An arginine on a strand of the target, a PD(D/E)XK endonuclease domain-containing protein from Acidilobus sp. 7A, marks the site considered here, offering both a charged tip and a long aliphatic stem. The binder is a helical minibinder of 63 residues. All structures and binding effects described are computed predictions; none has been measured.

Target sequence: MEMTAARLATEYLVKMGYSVVMKYRRGPGPYDMVVSKDCERYTVEVKGRRVPKGRWDERLCMSISFTENEVQYLDSRRYRHIICIVYIGDEGQREVNCVTPDEFEKRWKRVHDVNAEREGRHVFRSRGCGREAVNLDE

Starting binder: VETLPMDDALDRLFDLARRGRIPRRRIISFANRAFERGEALGRPDEIDTEDLDAFIAANIRPA

Predicted starting complex, target first:
């Protein structure tokens, strides 16, 4: 899962004109990659989520967890940072969302999770969860 | 061996790129090698100051 999400995020960023400065590395650091565009450098965090068969439409309700060190990079005043949220469906679906910290705050909200907080993790869920259109007359 | 944080080195190098003092492509190539070396040495977040200084001296363009 982790390596597949990293590959998909890398491919997406290269397609969008980024150059890879530091390839994805597995480890405890607060970010996973370093990329560059237009003489600027960005740290990248990749969050991959496996979506079980038949559950693709529920992917926005899946939580995303950050460690204390990772969550600090959401401060756009200090960091040029990219968060890539990658959904990998068991039926072959793929979706890559690479966003800035400001875009992340607009599209995701922090969720209270007692178990995660005990472990020092910060949990987020898409604001789009549960906002599917109701089929009234269409 | 004197080292500095890789993030500080990269900030300096990309500032030089923005000022047209070192070509961006050379910085990316150097950074790739520096990260590989740091990984091999068990210091992935550090770079030898001598390596950084030598790279800058060899590649910097006049102002």
């Amino acid at each position: 899962m982790e390596m597949t999400a990293a590959r998909l995020a890398t491919e997406y960023l290269v397609k969008m004109g980024y150059s890879v400065v530091m390839k994805y590395r597995r480890g405890p650091g607060p970010y996973d990659m370093v990329v560059s565009k237009d003489c600027e450098r960005y740290t990248v965090e990749v969050k991959g989520r496996r979506v079980p068969k038949g559950r693709w439409d529920e992917r926005l309700c899946m939580s995303i967890s950050f460690t204390e060190n990772e969550v600090q990079y959401l401060d756009s005043r200090r960091y040029r940072h990219i968060i890539c949220i990658v959904y990998i469906g068991d039926e072959g679906q793929r979706e890559v969302n690479c966003v800035t910290p400001d875009e992340f705050e607009k599209r995701w909200k922090r969720v209270h999770d007692v178990n995660a907080e005990r472990e020092g993790r910060h949990v987020f869920r898409s604001r789009g969860c549960g906002r599917e259109a109701v089929n009234l007359d269409e | 061996v004197e080292t500095l944080p890789m993030d500080d080195a990269l900030d300096r190098l990309f500032d030089l790129a923005r000022r047209g003092r070192i070509p961006r492509r050379r910085i990316i190539s150097f950074a790739n090698r520096a990260f590989e070396r740091g990984e091999a040495l068990g210091r992935p977040d550090e770079i030898d100051t001598e390596d950084l200084d030598a790279f800058i001296a060899a590649n910097i363009r006049p102002a």

In the starting model, this arginine, target R41, forms salt bridges with binder D7 and D11 and lies against binder L10 and F14, all on helix 1. Binder F14, A17, R18 and R24 surround target C39. Binder F35, on helix 2, covers target V21 and M22, and binder D45 pairs with target R25. Below, residues belong to the binder unless labelled as the target's. Each trial modifies the running best, initially the starting design.

## Trial 1: S29A

The swap S29A, in helix 2, ranks lower than the starting design and is dropped. S29 has no persistent contact with the target, yet the alanine variant cannot be placed reliably. The contacts do not explain the loss.

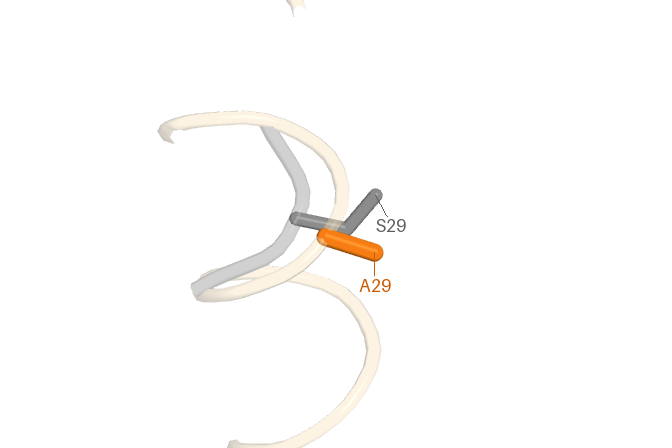
S29A, with the old side chain in gray and the new in orange; target residues, otherwise blue, are too distant to be drawn. Each close-up shows one of several predicted models, with close polar atoms joined by dashes; some don't hold up in repeat predictions, and the text doesn't count them.

## Trial 2: D45G

D45G is predicted to impair binding severely and is not kept. The loop aspartate forms a salt bridge with target R25, which glycine cannot supply, and the variant has no dependable binding mode. The starting design may rely on that charge pair, or may tolerate a more flexible loop poorly.

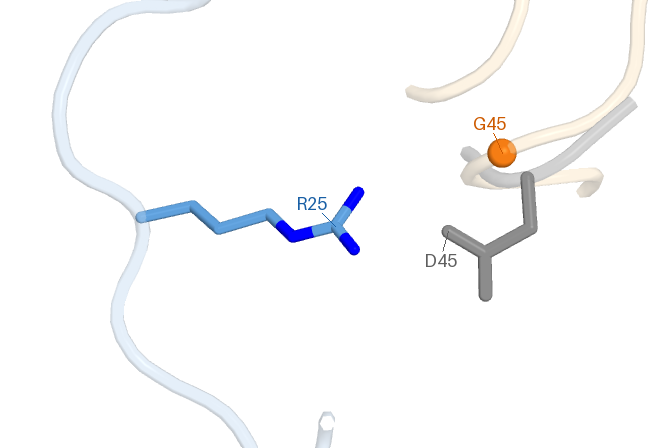
D45G overlaid on the earlier pose, with target R25.

## Trial 3: L10E+R18K+N32M

L10E+R18K+N32M gives a far poorer predicted binder and is discarded. In helix 1, L10 rests against target R41, while R18 hydrogen-bonds to the backbone of target C39 and pairs with target E40. N32, in helix 2, only grazes target V20, V21 and M22. No convincing complex emerges for the variant. Putting a charge at a hydrophobic packing position is a plausible cost, but the three effects are not separated here.

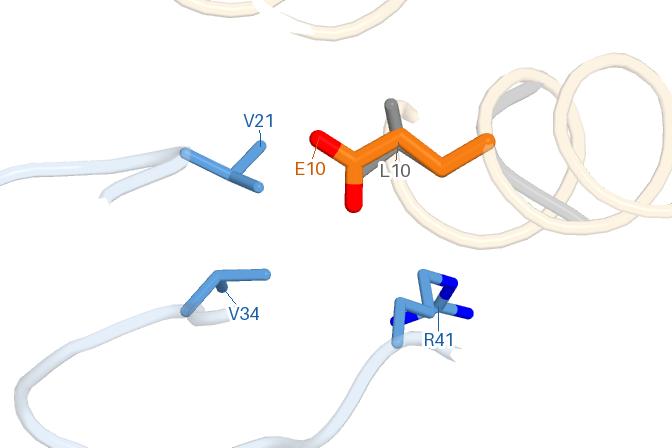
L10E overlaid on the earlier pose, with target V21, V34 and R41.

## Trial 4: M6A

With M6A, in helix 1, the design ranks far lower, and methionine stays. M6 makes no stable target contact in the starting model, so no lost interaction accounts for the variant's uncertain placement. An indirect effect on helix packing in this sequence is possible.

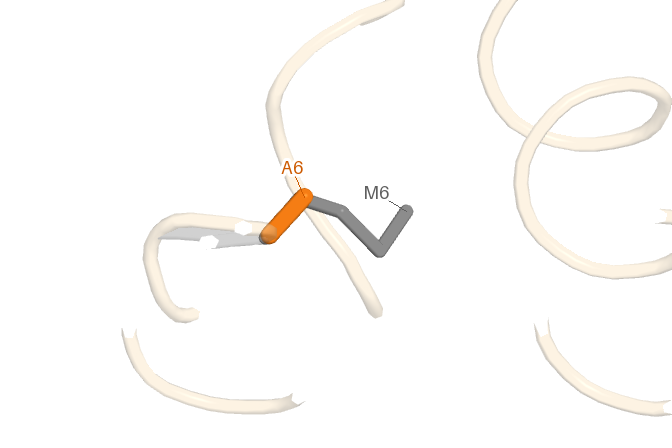
M6A overlaid on the earlier pose, with no target residue near enough to draw.

## Trial 5: R24L

R24L is predicted to impair binding greatly, leaving the starting design as the running best. R24 begins helix 2 and lies against target C39, whereas the leucine variant finds no well-defined position. The target's surface here is largely polar, which may suit a side chain able to form hydrogen bonds.

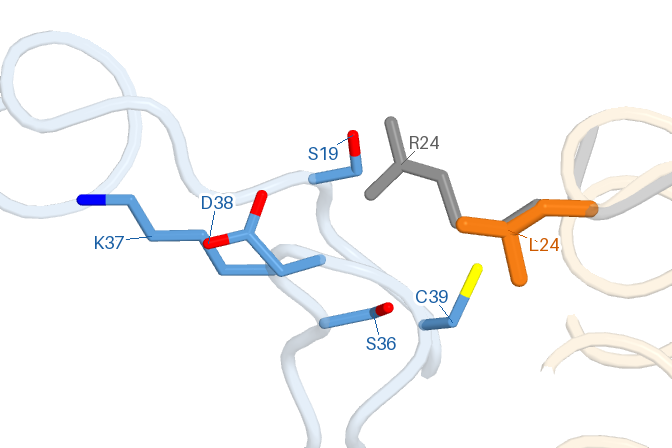
R24L overlaid on the earlier pose, with target S19, S36, K37, D38 and C39.

## Trial 6: G38N

G38N, in helix 2, ranks higher and becomes the running best. Neither glycine nor asparagine contacts the target consistently, and the changes appear elsewhere: M6 now packs against target M22, D7 against target Y31 and L10 against target V21, while R18 loses its packing with target E40. Replacing a flexible glycine may steady the helix and thereby adjust how the binder sits.

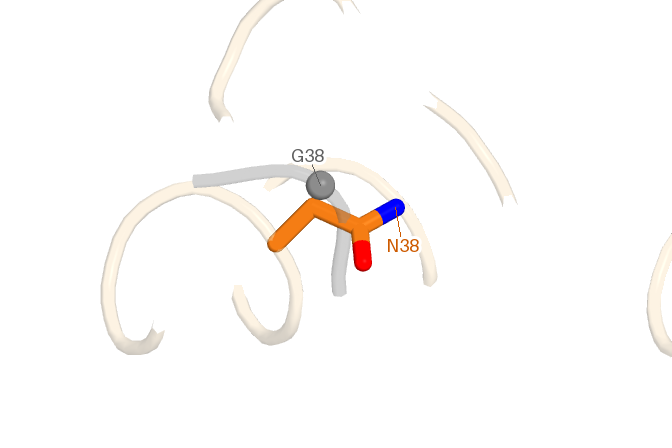
G38N, with no target residue near enough to draw.

## Trial 7: N32M

On its own, N32M yields a far poorer predicted binder than the running best and is rejected. N32 only brushes target V20 and V21, but with methionine the complex is no longer modelled with confidence. A short polar amide may fit beside this strand where a longer nonpolar chain does not.

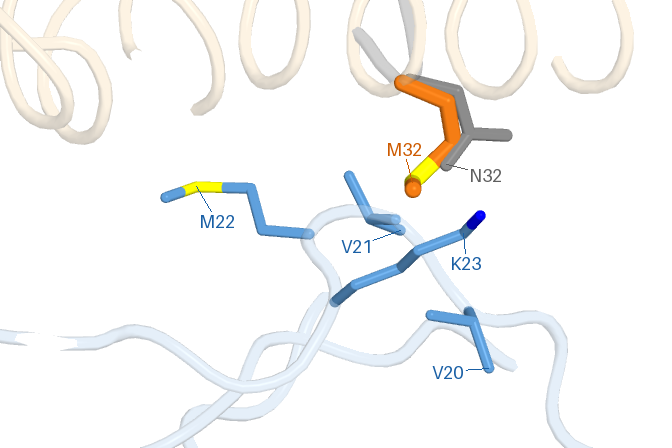
N32M overlaid on the earlier pose, with target V20, V21, M22 and K23.

## Trial 8: D11E+A31V+D45N

The combination D11E+A31V+D45N ranks far lower and is not carried forward. Beforehand, D11 and D45 form salt bridges with target R41 and R25, respectively, and A31 lightly touches target V21. The variant has no reliable pose. Lengthening one acid, neutralizing another and placing a β-branched residue in helix 2 could each contribute.

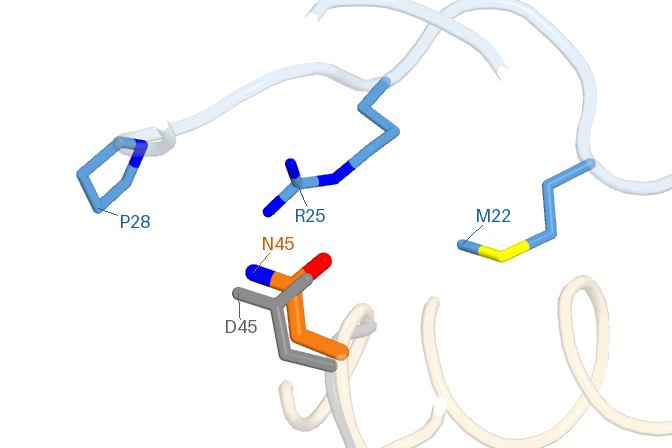
D45N overlaid on the earlier pose, with target M22, R25 and P28.

## Trial 9: L10F+F35Y+P44R

L10F+F35Y+P44R is predicted to impair binding sharply, and the running best stands. L10 packs against target V21, M22 and R41, F35 lies along target M22, K23 and R25, and loop residue P44 just reaches target M22. The variant's placement is too uncertain to assign new contacts. All three swaps add bulk near target M22, so crowding is plausible, although no single swap can be blamed.

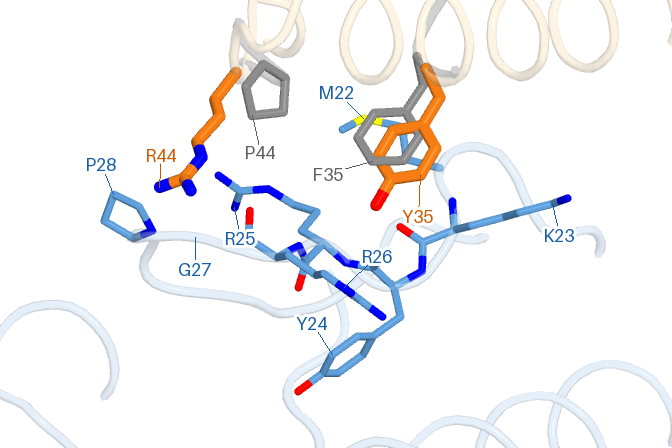
F35Y and P44R overlaid on the earlier pose, with target residues M22 through P28.

## Trial 10: F14A

F14A makes the design a far poorer predicted binder and is discarded. From helix 1, the phenyl ring spans target V21, S36, C39 and R41; without it, no credible complex is obtained. A methyl group probably leaves most of this surface uncovered, suggesting that the ring is an anchor.

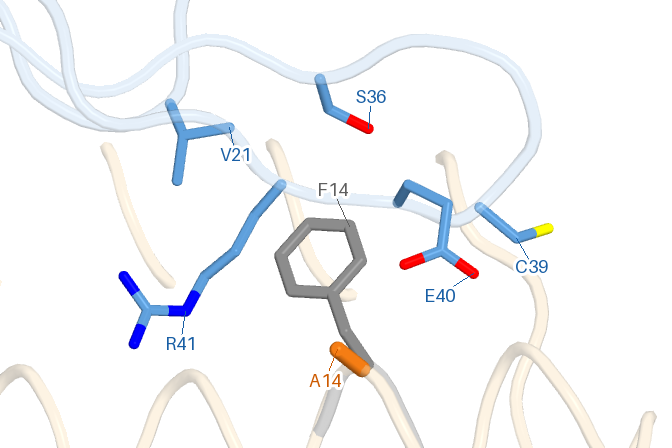
F14A overlaid on the earlier pose, with target V21, S36, C39, E40 and R41.

## Trial 11: R33S

The helix 2 swap R33S ranks lower and is dropped. Neither residue holds a contact with the target, but A17 no longer packs against target C39. Serine favors helices less than arginine does, so the effect may pass through the binder's own structure.

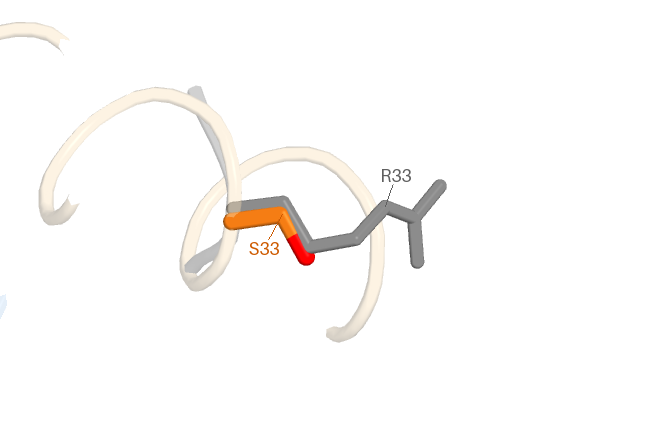
R33S, with no target residue near enough to draw.

## Trial 12: I28F

I28F is predicted to impair binding strongly, so isoleucine remains. I28, in helix 2, makes only glancing contact with target S19, V20, V21 and S36, and the phenylalanine variant cannot be positioned with confidence. Light contact need not mean spare room: the gap may be too narrow for a rigid ring.

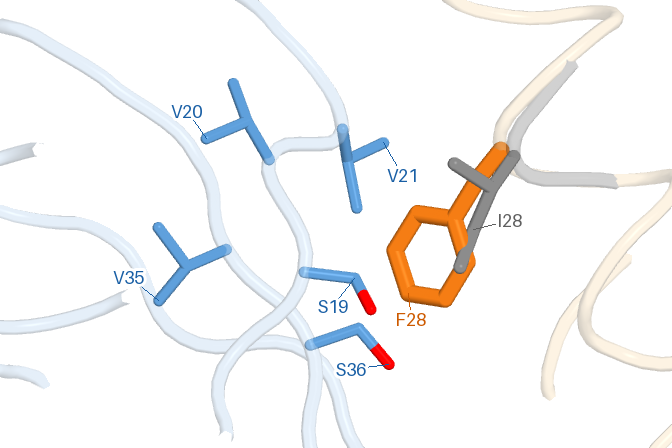
I28F overlaid on the earlier pose, with target S19, V20, V21, V35 and S36.

## Trial 13: F35W

F35W ranks about level with the running best, which is retained. Tryptophan lies against target M22, K23 and R25, just as phenylalanine does. The position appears to accept a larger aromatic ring without drawing any benefit from it.

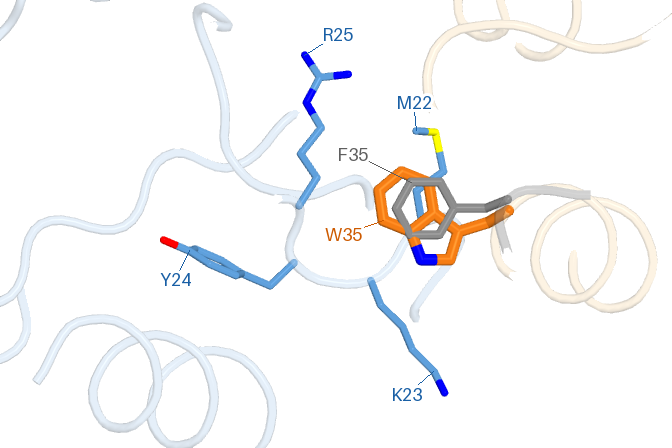
F35W with target M22, K23, Y24 and R25.

## Trial 14: P23E+R24E+D45G

P23E+R24E+D45G is predicted to improve binding, and all three swaps enter the running best. Loop position 23 has no lasting target contact before or after. R24 hydrogen-bonds to target S19 and S36, including the latter's backbone; E24 bonds to target S36 and the backbone of target C39, and still packs against that cysteine. G45 gives up the salt bridge to target R25 and merely grazes target Y24. Elsewhere, F35 shifts from target R25 to target Y24, R18 regains packing with target E40, and F14 loses target V21.

Unlike leucine, glutamate preserves hydrogen bonding at position 24, which may matter, but the gain cannot be assigned to one swap. D45G, very damaging alone in trial 2, is accommodated in this altered sequence.

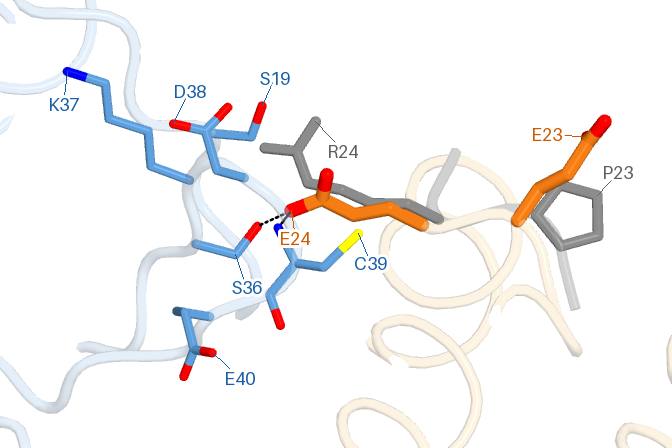
R24E and P23E with target S19, S36, K37, D38, C39 and E40.

## Trial 15: M6A

Applied to the new running best, M6A gives a better predicted binder and is kept. Alanine retains methionine's contact with target M22. In addition, L10 reaches target V34, F14 recovers target V21, and N32 gains a hydrogen bond to the backbone of target V20. The smaller side chain may let the helices settle closer to the strands. Because the same swap ranks far lower in trial 4, the benefit appears to depend on the swaps adopted since.

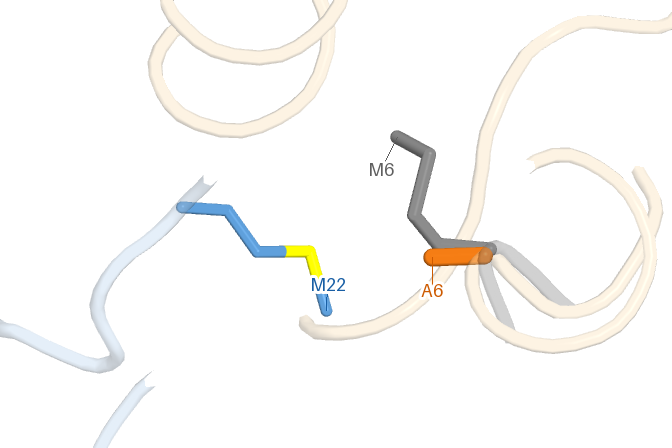
M6A with target M22.

## Trial 16: F35L

F35L ranks lower and is not adopted. Phenylalanine covers target M22, K23 and Y24, whereas leucine reaches only target M22. L10 also loses target M22 and V34, and the backbone hydrogen bond between N32 and target V21 disappears. Together with the tolerance of tryptophan, this suggests that a broad aromatic face here helps seat both helices.

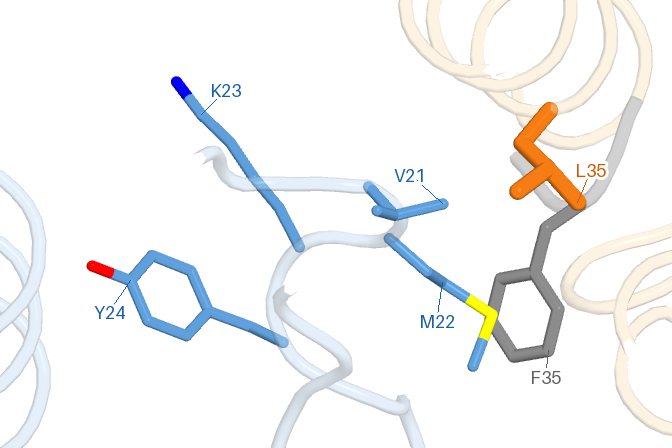
F35L with target V21, M22, K23 and Y24.

## Trial 17: A31W

A31W, in helix 2, is predicted to impair binding and is set aside. Alanine packs against target V21, and tryptophan extends that contact to target M22. However, A6 loses its packing with target M22, D7 with target Y31 and I28 with target S19. The bulky indole probably gains local contact by displacing other parts of the binder.

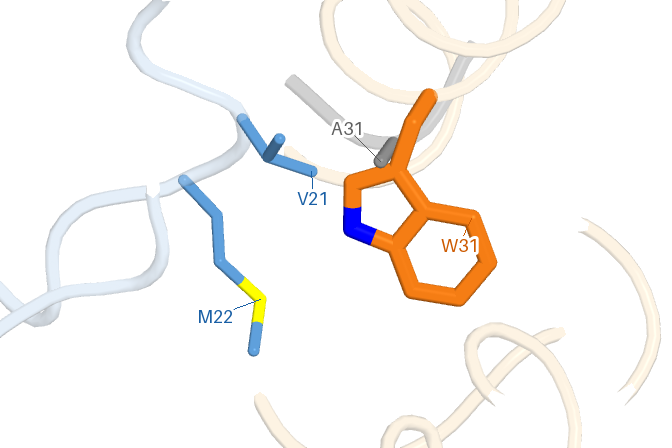
A31W with target V21 and M22.

## Trial 18: F35W+G45D+D53R

F35W+G45D+D53R produces a poorer predicted binder, and the running best is unchanged. W35 keeps the contacts with target M22, K23 and Y24, D45 restores the salt bridge to target R25, and position 53, in helix 3, has no regular target contact in either form. Hydrogen bonds are lost between the backbones of N32 and target V21, and between E39 and the backbone of target R26. These losses may outweigh the restored charge pair, although which swap causes them is unresolved.

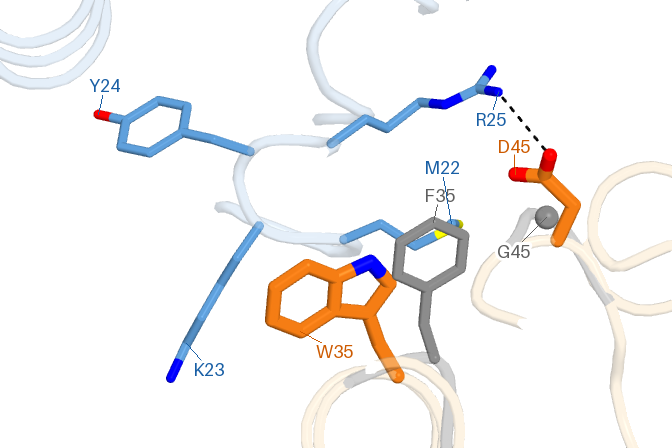
F35W and G45D with target M22, K23, Y24 and R25.

## Final design and target preferences

The best design overall comes from trial 15 and carries M6A+P23E+R24E+G38N+D45G. It ranks far higher than the start, and its interface is predicted with confidence.

Final binder: VETLPADDALDRLFDLARRGRIEERRIISFANRAFERNEALGRPGEIDTEDLDAFIAANIRPA

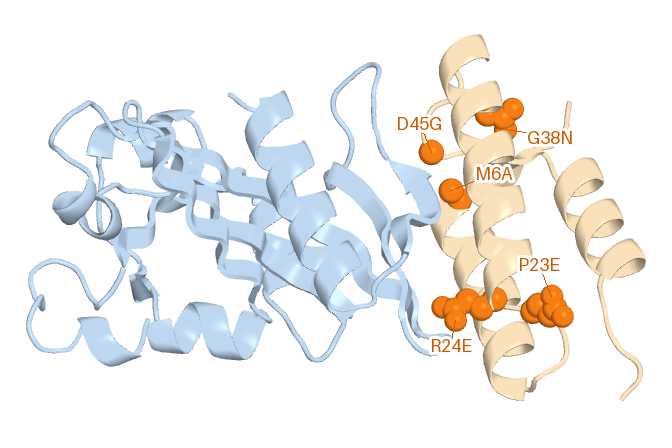
The final complex, with the target in pale blue, the binder in pale orange and side chains that differ from the start as orange spheres.

The predictions favor a hydrophobic center bordered by polar contacts. On helix 1, the acids D7 and D11 engage target R41, while aliphatic L10 and aromatic F14 pack against that arginine and target V21. A17, R18 and E24 surround target C39, with basic R18 pairing with target E40 and position 24 favoring a side chain that can hydrogen-bond to target S36.

On helix 2, the models favor an aromatic residue at 35 against target M22, K23 and Y24, a small residue at 31, isoleucine over phenylalanine at 28, and asparagine at 32 for bonding to the backbone of target V20 and V21. E39 adds hydrogen bonds to the backbone of target R25 and R26, although no trial varies it. Away from direct contact, asparagine is preferred to glycine at 38 and arginine to serine at 33.

The predictions disfavor removing the rings at 14 or 35, adding large rings at 28 or 31, and placing nonpolar side chains at 24 or 32. Alanine at 6 and glycine at 45 suit the final sequence but not the starting one, so such swaps are best judged in the design that will carry them.